User: The target is a bacterial helix-turn-helix protein: MELTSIGKNIRKFRHALSLRLEDLAEKAGLSVNYVGALERGEKFPSLGSFILIANALEVSADLLLADVLTAGYTVKESLLAEKLDGLSVPQRNQVYTVLDALLQTIQ

The starting binder is an antibody Fv: VH: QITLKESGPTLVKPTQTLTLTCTVSGFSGSYAVDNWIRQPPGKALEWLGVIGPLGSTKYNAAFMSRLTITKDNSKNQVVLTMNNMDPVDTATYYCARIILTPSSARYDYWGQGTLVTVSS VL: DIQMTQSPSSLSASVGDRVTITCKASQDTEKYLAWYQQKPGKAPKLLIYDASTRATGVPDRFSGSGYGTDFTFTISSLQPEDIATYFCQQSDSSPLTFGQGTKLEIK

Folding the sequences together gives this model.
């Protein structure tokens, strides 16, 4: 499992929002050094820090975990959001339950 | 297929407020990042700012005192408001959308552009 | 702000020629450099992102290379429909900044 991909995805989506590292750190309520270390793969986020970052980037967890989740691998770009929009709330909740279980195992 | 269209063209007098609406057709996804970018006649493109999937914004510091970007996902609209217009703000204004996917965050869609003329 | 300087500002070439355009950033942008094509009266179209990755549907004759501050865009065999202005854009740092463009004409 290549966990440095989480940091690479954090950086990718931070760039998409045109945020500096300092901007993301401020939005997430985390130190600049810590967020920098997460992006470079030098540290692994706790669940709490992961959630703060995902919320600051306004992305779902599956976008940050895309390269480490077997259920969420990305063969077809741009279609994931459509597939989730086509699901009922109970069905979306099933997807997120898998994410919660996986996140527990990597803490 | 995603299509973006800016409102306009618009003629604005100096000191007035510009409002441009970008209407997005097709996939409207909650994981899209929208930008406003302008091109003065014969000059390079200038990035104005960005609005994230849930409405957070980042503006170019050169414009941030008079610039507001909002979005209404229920109407598939992204709105630029720019106060205190000046003739130097005459340009073609574009909206552009990045769809956020696990493999790409640089898959841009651009509107056709709309001319904004600022003159007395 | 990161300044993007393109060379040349204009270029005239024959069908079938190899065309090369360069872009120099005032600061390190790593790989976060894109190339766009803009035809008269039209919106820019993304050709290359992350310095060397072709966007979907872009013909193989378009390529990019580089890292850091020095980037190159190449059209391997110029076609009549390639008449346009080409420009680079960095997305490593806010604000996003663009090169001034290179106007490409056919002799």
């Amino acid at each position: 499992m290549e966990l440095t991909s989480i940091g690479k995805n954090i950086r990718k989506f931070r760039h998409a929002l045109s945020l500096r590292l300092e901007d993301l750190a401020e939005k997430a309520g985390l130190s600049v050094n810590y967020v920098g270390a997460l992006e470079r793969g030098e540290k692994f986020p706790s669940l709490g820090s992961f959630i703060l970052i995902a919320n600051a980037l306004e992305v779902s967890a599956d976008l940050l975990l895309a390269d480490v989740l077997t259920a969420g691998y990305t063969v077809k770009e741009s279609l994931l959001a459509e597939k989730l929009d086509g699901l009922s709330v109970p069905q979306r909740n099933q997807v997120y339950t898998v994410l919660d279980a996986l996140l527990q195992t990597i803490q | 297929q995603i299509t973006l269209k800016e409102s306009g063209p618009t003629l604005v007098k100096p000191t007035q407020t510009l409002t441009l609406t970008c209407t997005v057709s097709g996939f409207s996804g909650s994981y899209a990042v929208d930008n406003w970018i302008r091109q003065p006649p014969g000059k390079a493109l200038e990035w104005l700012g960005v609005i994230g999937p849930l409405g957070s914004t980042k503006y170019n510091a050169a414009f941030m005192s008079r610039l507001t970007i909002t979005k209404d996902n229920s109407k598939n609209q992204v709105v630029l408001t720019m106060n205190n217009m000046d003739p130097v703000d005459t340009a073609t204004y574009y909206c552009a959308r990045i769809i956020l996917t696990p493999s790409s965050a640089r898959y841009d869609y651009w509107g056709q552009g709309t001319l904004v003329t600022v003159s007395s | 702000d990161i300044q993007m300087t393109q060379s040349p500002s204009s270029l005239s070439a024959s069908v079938g020629d190899r065309v090369t355009i360069t872009c120099k950033a005032s600061q390190d942008t790593e790989k976060y450099l894109a190339w766009y094509q803009q035809k008269p009266g039209k919106a820019p179209k993304l050709l290359i992102y992350d310095a060397s990755t072709r966007a979907t549907g872009v013909p193989d004759r378009f390529s990019g290379s580089g890292y850091g501050t020095d980037f190159t865009f190449t059209i391997s065999s110029l076609q009549p429909e390639d008449i346009a202005t080409y420009f680079c854009q960095q997305s490593d740092s806010s604000p996003l900044t663009f090169g001034q463009g290179t106007k490409l004409e056919i002799k």

Where do they meet?

Reply: At the target's helical stretch from R11 to L17, the following loop, and nearby D23, E58 and L63. Binder residues carry VH or VL here, and unprefixed residues are the target's; numbering is sequential along each chain. All structures and binding outcomes come from evaluating computed interfaces, not from measurement.

User: VH T101 grazes K12, F13 and L63, and VH R106 grazes H15 and A16. Where does VH T101S+R106A stand against the start?

Reply: Level in predicted binding, so the start remains the incumbent, the best design so far. The pose shifts: the VH S101 backbone hydrogen-bonds to K12, and VH A106 makes no lasting contact. VH Y31 bonds to S60 and VL Y32 to R11, while VL S94 loses its bond to S18. Gains and losses may cancel.

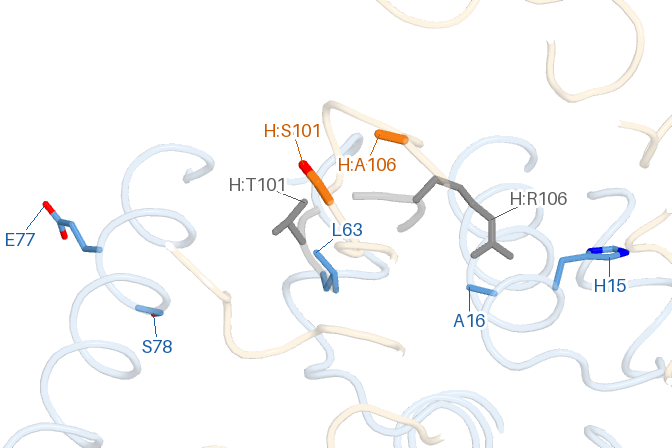
VH T101S+R106A near H15, A16 and L63, with old side chains gray, new ones orange and target residues blue. Only one of the repeated predictions is pictured each time, with dashes for its possible hydrogen bonds; the description keeps to bonds found in a majority of the models.

User: VL S91 brushes H15. What's the outcome of VL S91G?

Reply: No meaningful predicted shift. Glycine brushes H15 too, suggesting the hydroxyl adds little.

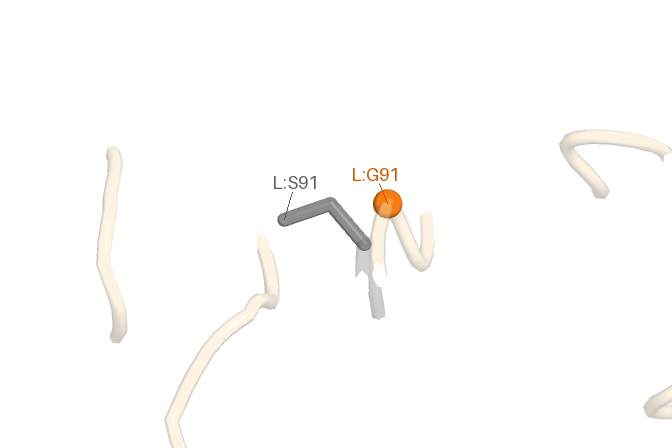
VL S91G, with no target residue close enough to draw.

User: VH G52 lightly touches L17 and E58. What does VH G52K do to the interaction?

Reply: It is predicted to loosen it greatly, leaving no reliable pose. There may be no room for lysine.

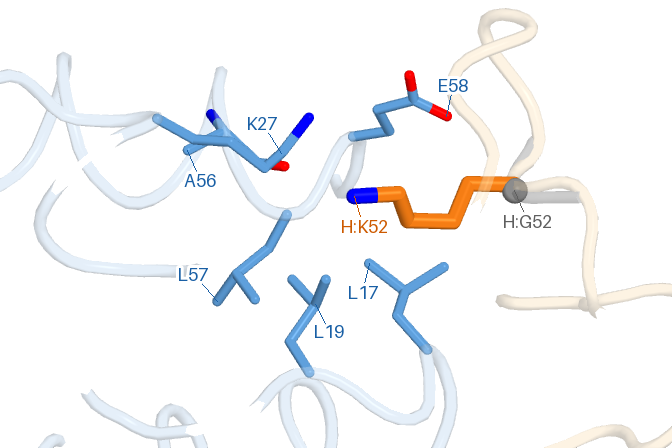
VH G52K overlaid on the earlier pose, near L17, K27 and E58.

User: VH L54 rests against E58 and bonds to it through its own backbone; VH S103 grazes E77. Which way does binding go with VH L54D+S103D?

Reply: Sharply downward in the prediction, with no dependable pose. Either new carboxylate could repel the neighboring glutamate.

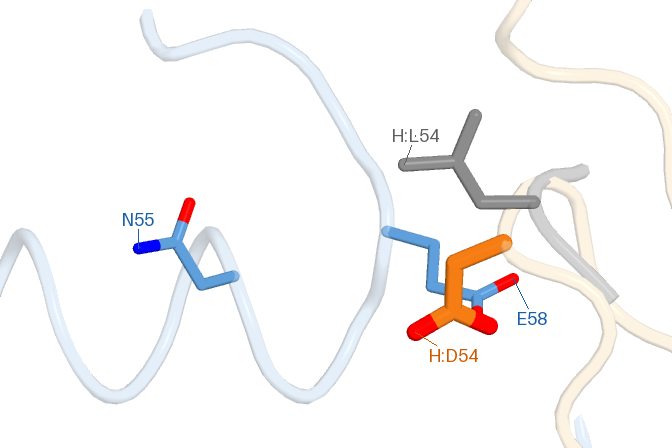
VH L54D overlaid on the earlier pose, near N55 and E58.

User: VH V50 packs against L17, and VH P53 against E58. Does VH V50D+P53V raise binding?

Reply: It doesn't; predicted binding falls steeply, and the pose is uncertain. Burying a charge against leucine could be costly, as could losing proline's rigidity.

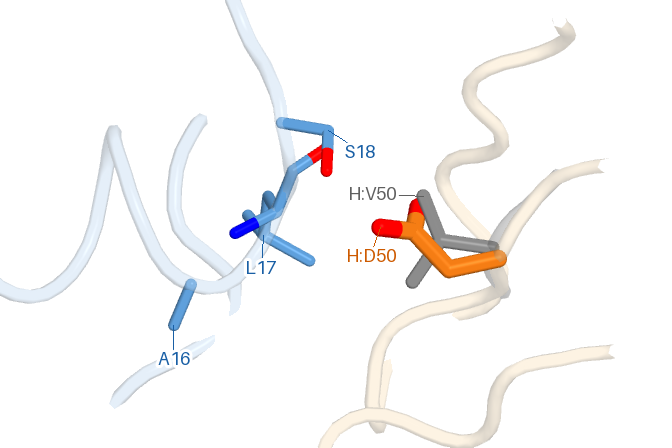
VH V50D overlaid on the earlier pose, near A16, L17 and S18.

User: VH V33 sits against L17, and VH S56 bonds to E58 through backbone and side chain. Where would VH V33T+S56T move binding?

Reply: Upward, as modelled, making this the incumbent. In a shifted pose, VH T33 bonds to the A16 backbone and packs against A16 and L17. VH T56 keeps the E58 bonds and adds hydrogen bonding and packing with K27. Threonine's pairing of hydroxyl and methyl plausibly suits both partly polar spots, though neither mutation is tested alone.

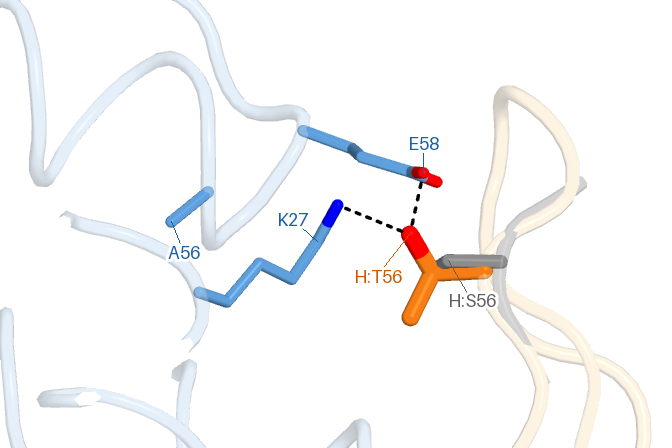
VH S56T near K27, A56 and E58, with the old binder overlaid on the new pose.

User: VH T56 now holds K27 and E58, and the VL D92 backbone bonds to H15. Where does VH T56S + VL D92N stand?

Reply: Behind the incumbent in predicted binding. VH S56 keeps E58 but loses K27, and VL N92 only grazes H15. Either loss could matter.

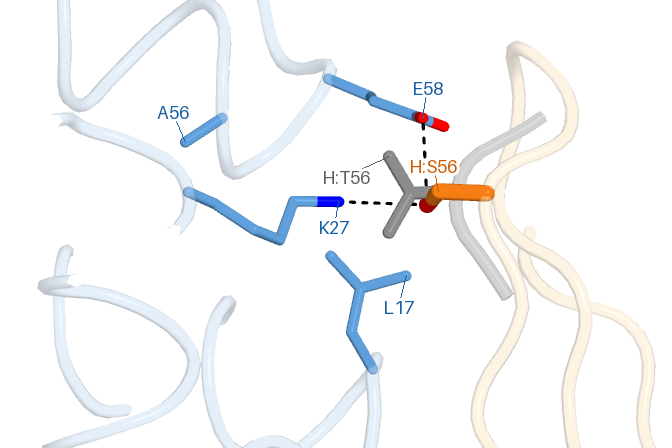
VH T56S near L17, K27 and E58.

User: VH T101 skims K12, F13 and L63; VL S94 bonds to the S18 backbone and, through its own backbone, to R20. What's the outcome of VH T101D + VL S94H?

Reply: A large predicted reduction, without a trustworthy pose. Histidine may crowd the target loop, or aspartate may sit poorly near F13 and L63.

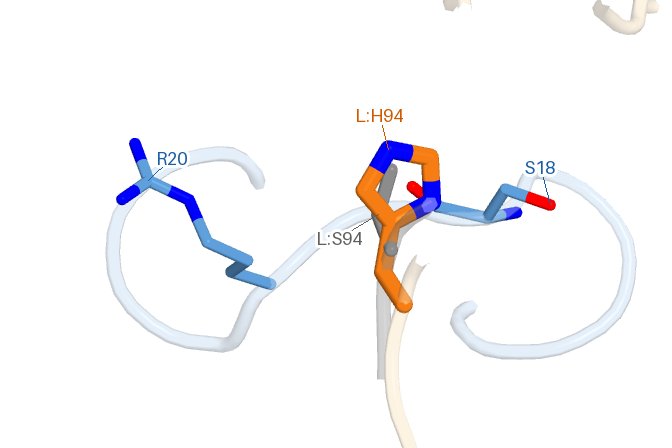
VL S94H near S18 and R20.

User: VH I98 has no stable target contact. What does VH I98R do to the interaction?

Reply: It tightens the modelled interaction and is carried forward. Arginine only brushes H15 and A16, but the pose shifts: VH Y31 now packs against F13 and E58 and bonds to the L57 backbone. Meanwhile K12 loses its bond from VH P102 and its packing with VH A105. The benefit may therefore be largely indirect.

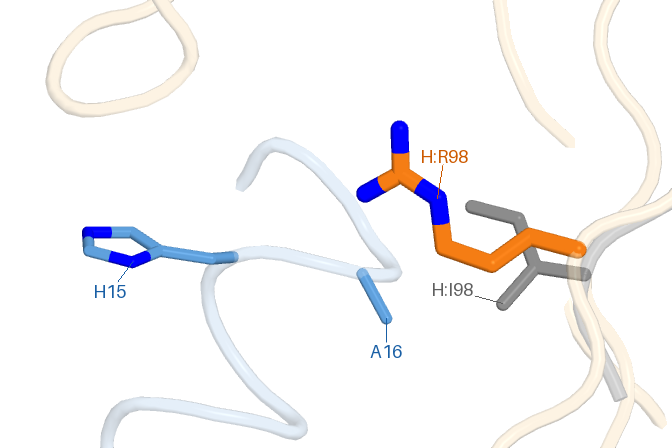
VH I98R near H15 and A16, with the old binder overlaid on the new pose.

User: VH A105 now lacks lasting contact, and VL L96 grazes S18. Which way does binding go with VH A105G + VL L96P?

Reply: Upward: predicted binding improves, and both mutations join the incumbent. VH G105 still makes no lasting contact and VL P96 still grazes S18, so contacts don't explain the gain.

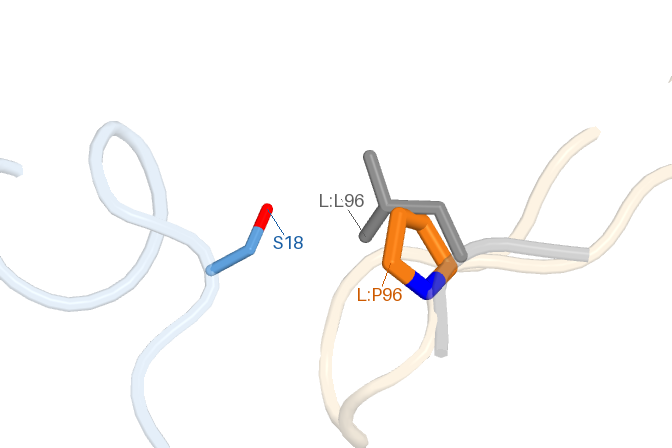
VL L96P near S18.

User: VH T56 bonds to and packs against K27 and E58. Does VH T56Q raise binding?

Reply: It doesn't; it greatly lowers predicted binding. Glutamine lies against L17 and E58 without those hydrogen bonds, and VH G55 loses its backbone bond to E58. New contacts from VH T101 to K12, VL Y32 to R11 and VL P96 to S18 don't compensate. Glutamine is probably too long to bridge K27 and E58 as threonine does.

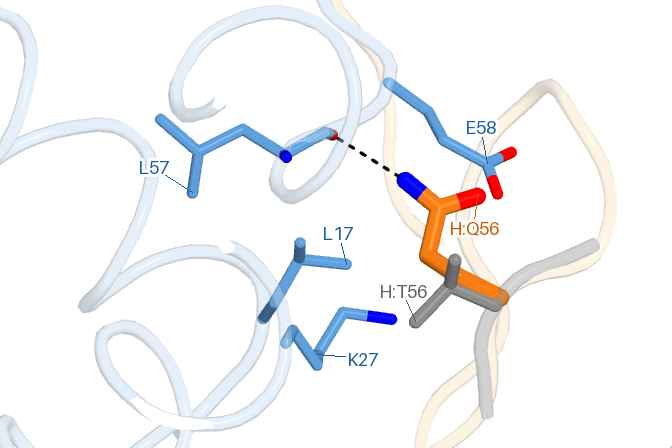
VH T56Q near L17, K27 and E58, with the old binder overlaid on the new pose.

User: VH T101 now brushes only K12. Where would VH T101S alone move binding?

Reply: Far downward in the prediction, with no settled pose. So faint a contact doesn't explain that. The same mutation was tolerated alongside VH R106A in the first trial, so its effect seems to depend on the surrounding sequence.

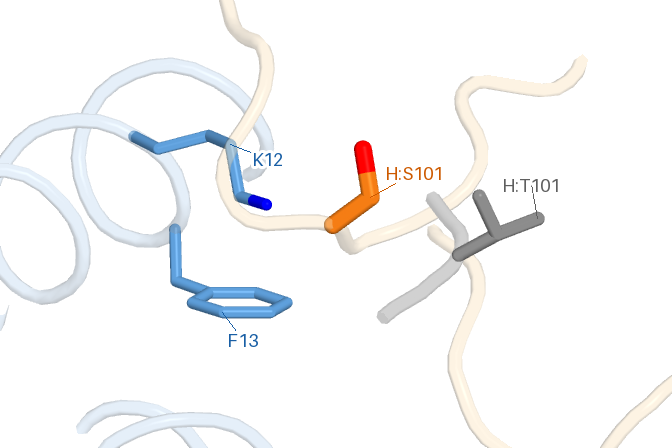
VH T101S overlaid on the earlier pose, near K12 and F13.

User: VH V50 rests on L17, and VL Y32 on R11 and H15. Where does VH V50L + VL Y32T stand?

Reply: Far behind the incumbent in computed binding, with no reliable pose. Leucine may overfill the space beside L17, or threonine may fail to replace the ring's broad surface.

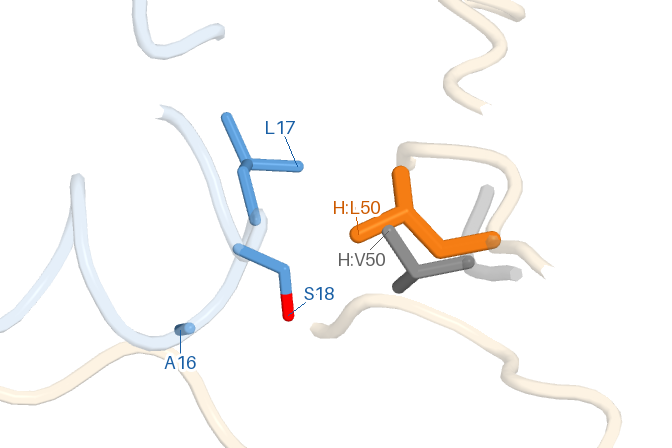
VH V50L overlaid on the earlier pose, near A16, L17 and S18.

User: VH L54 packs against and bonds to E58, and VL S94 bonds to the S18 backbone. What's the outcome of VH L54N + VL S94D?

Reply: A large predicted reduction, and the pose is unresolved. Losing leucine's packing or serine's hydrogen-bond donor could be responsible.

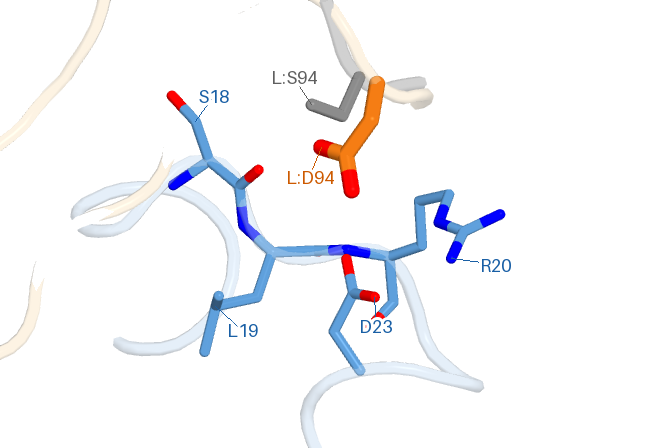
VL S94D overlaid on the earlier pose, near S18, R20 and D23.

User: VH Y31 lies against F13, E58 and V59 and bonds to the L57 backbone; VL Y32 covers R11 and H15. What does VH Y31T + VL Y32L do?

Reply: It greatly loosens the modelled interaction. In a shifted pose, VH T31 merely grazes L63 and VL L32 keeps only H15, although VH T101 gains a backbone bond to K12. The smaller side chains apparently lack tyrosine's reach; their separate effects are unknown.

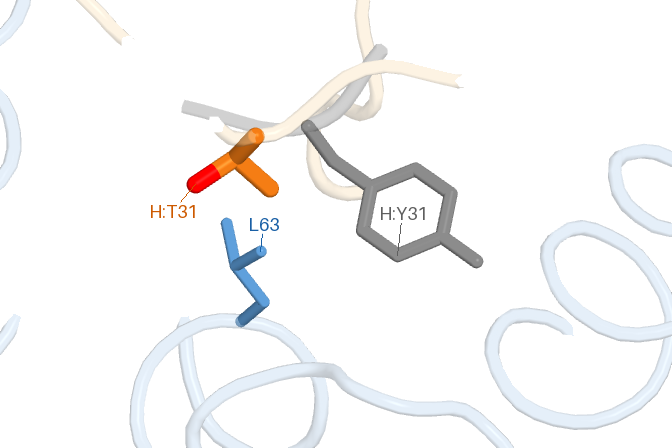
VH Y31T near L63, with the old binder overlaid on the new pose.

User: VH S30 skims L63, and VL S91 skims H15. Which way does binding go with VH S30D + VL S91Y?

Reply: Downward: predicted binding deteriorates. VH D30 has no stable contact, while VL Y91 adds packing and a backbone bond with H15, and VL Y32 bonds to R11. These gains don't explain the decline; added charge or bulk may outweigh them.

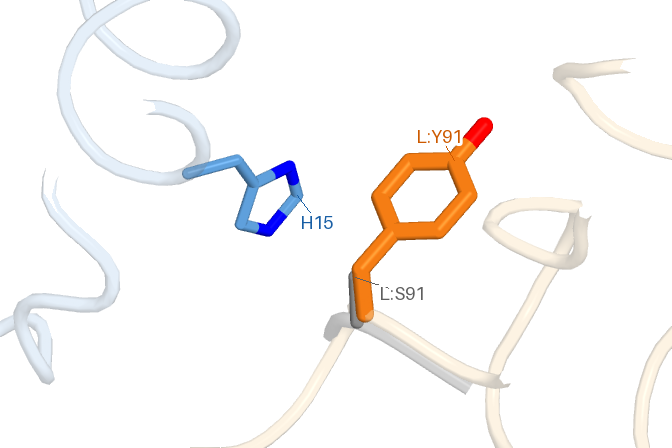
VL S91Y near H15.

User: Which design is best overall?

Reply: The one carrying VH V33T+S56T+I98R+A105G + VL L96P, with a confidently modelled interface and far better predicted binding than the start: VH: QITLKESGPTLVKPTQTLTLTCTVSGFSGSYATDNWIRQPPGKALEWLGVIGPLGTTKYNAAFMSRLTITKDNSKNQVVLTMNNMDPVDTATYYCARRILTPSSGRYDYWGQGTLVTVSS VL: DIQMTQSPSSLSASVGDRVTITCKASQDTEKYLAWYQQKPGKAPKLLIYDASTRATGVPDRFSGSGYGTDFTFTISSLQPEDIATYFCQQSDSSPPTFGQGTKLEIK

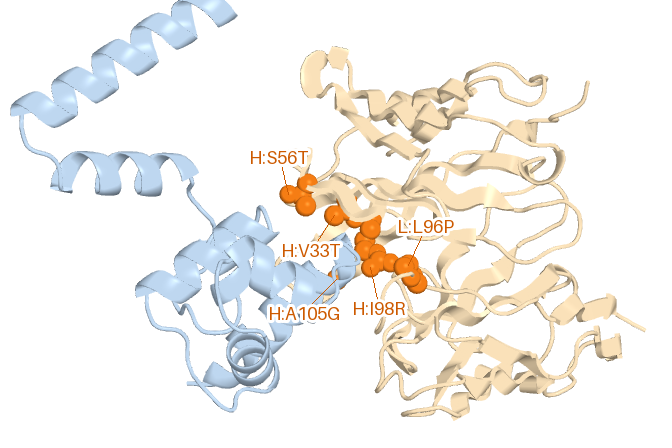
The final complex, with the target pale blue, the binder pale orange and side chains that differ from the start as orange spheres.

User: What does this target want from a binder?

Reply: The predictions favor compact side chains that both pack and hydrogen-bond: VH T33 at A16 and L17, and VH T56 between K27 and E58, supported by backbone bonds from VH L54 and VH G55 to E58. They favor VH R98 beside A16, apparently helping VH Y31 reach F13 and the L57 backbone, and VH G105 together with VL P96, for unclear reasons.

The favored interface also keeps nonpolar VH V50 on L17, VH L100 on F13 and VH P102 on L63, aromatic VL Y32 across R11 and H15, and small, polar VL S94 at S18. Salt bridges join VH K58 to D23 and VL E30 to R11.

The predictions disfavor lysine at VH 52, glutamine at VH 56 and, in the final sequence, serine at VH 101. With less certainty, because the mutations come paired, they also disfavor shrinking VH Y31 or VL Y32, replacing VH V50 or VL S94, and making VH L54 polar.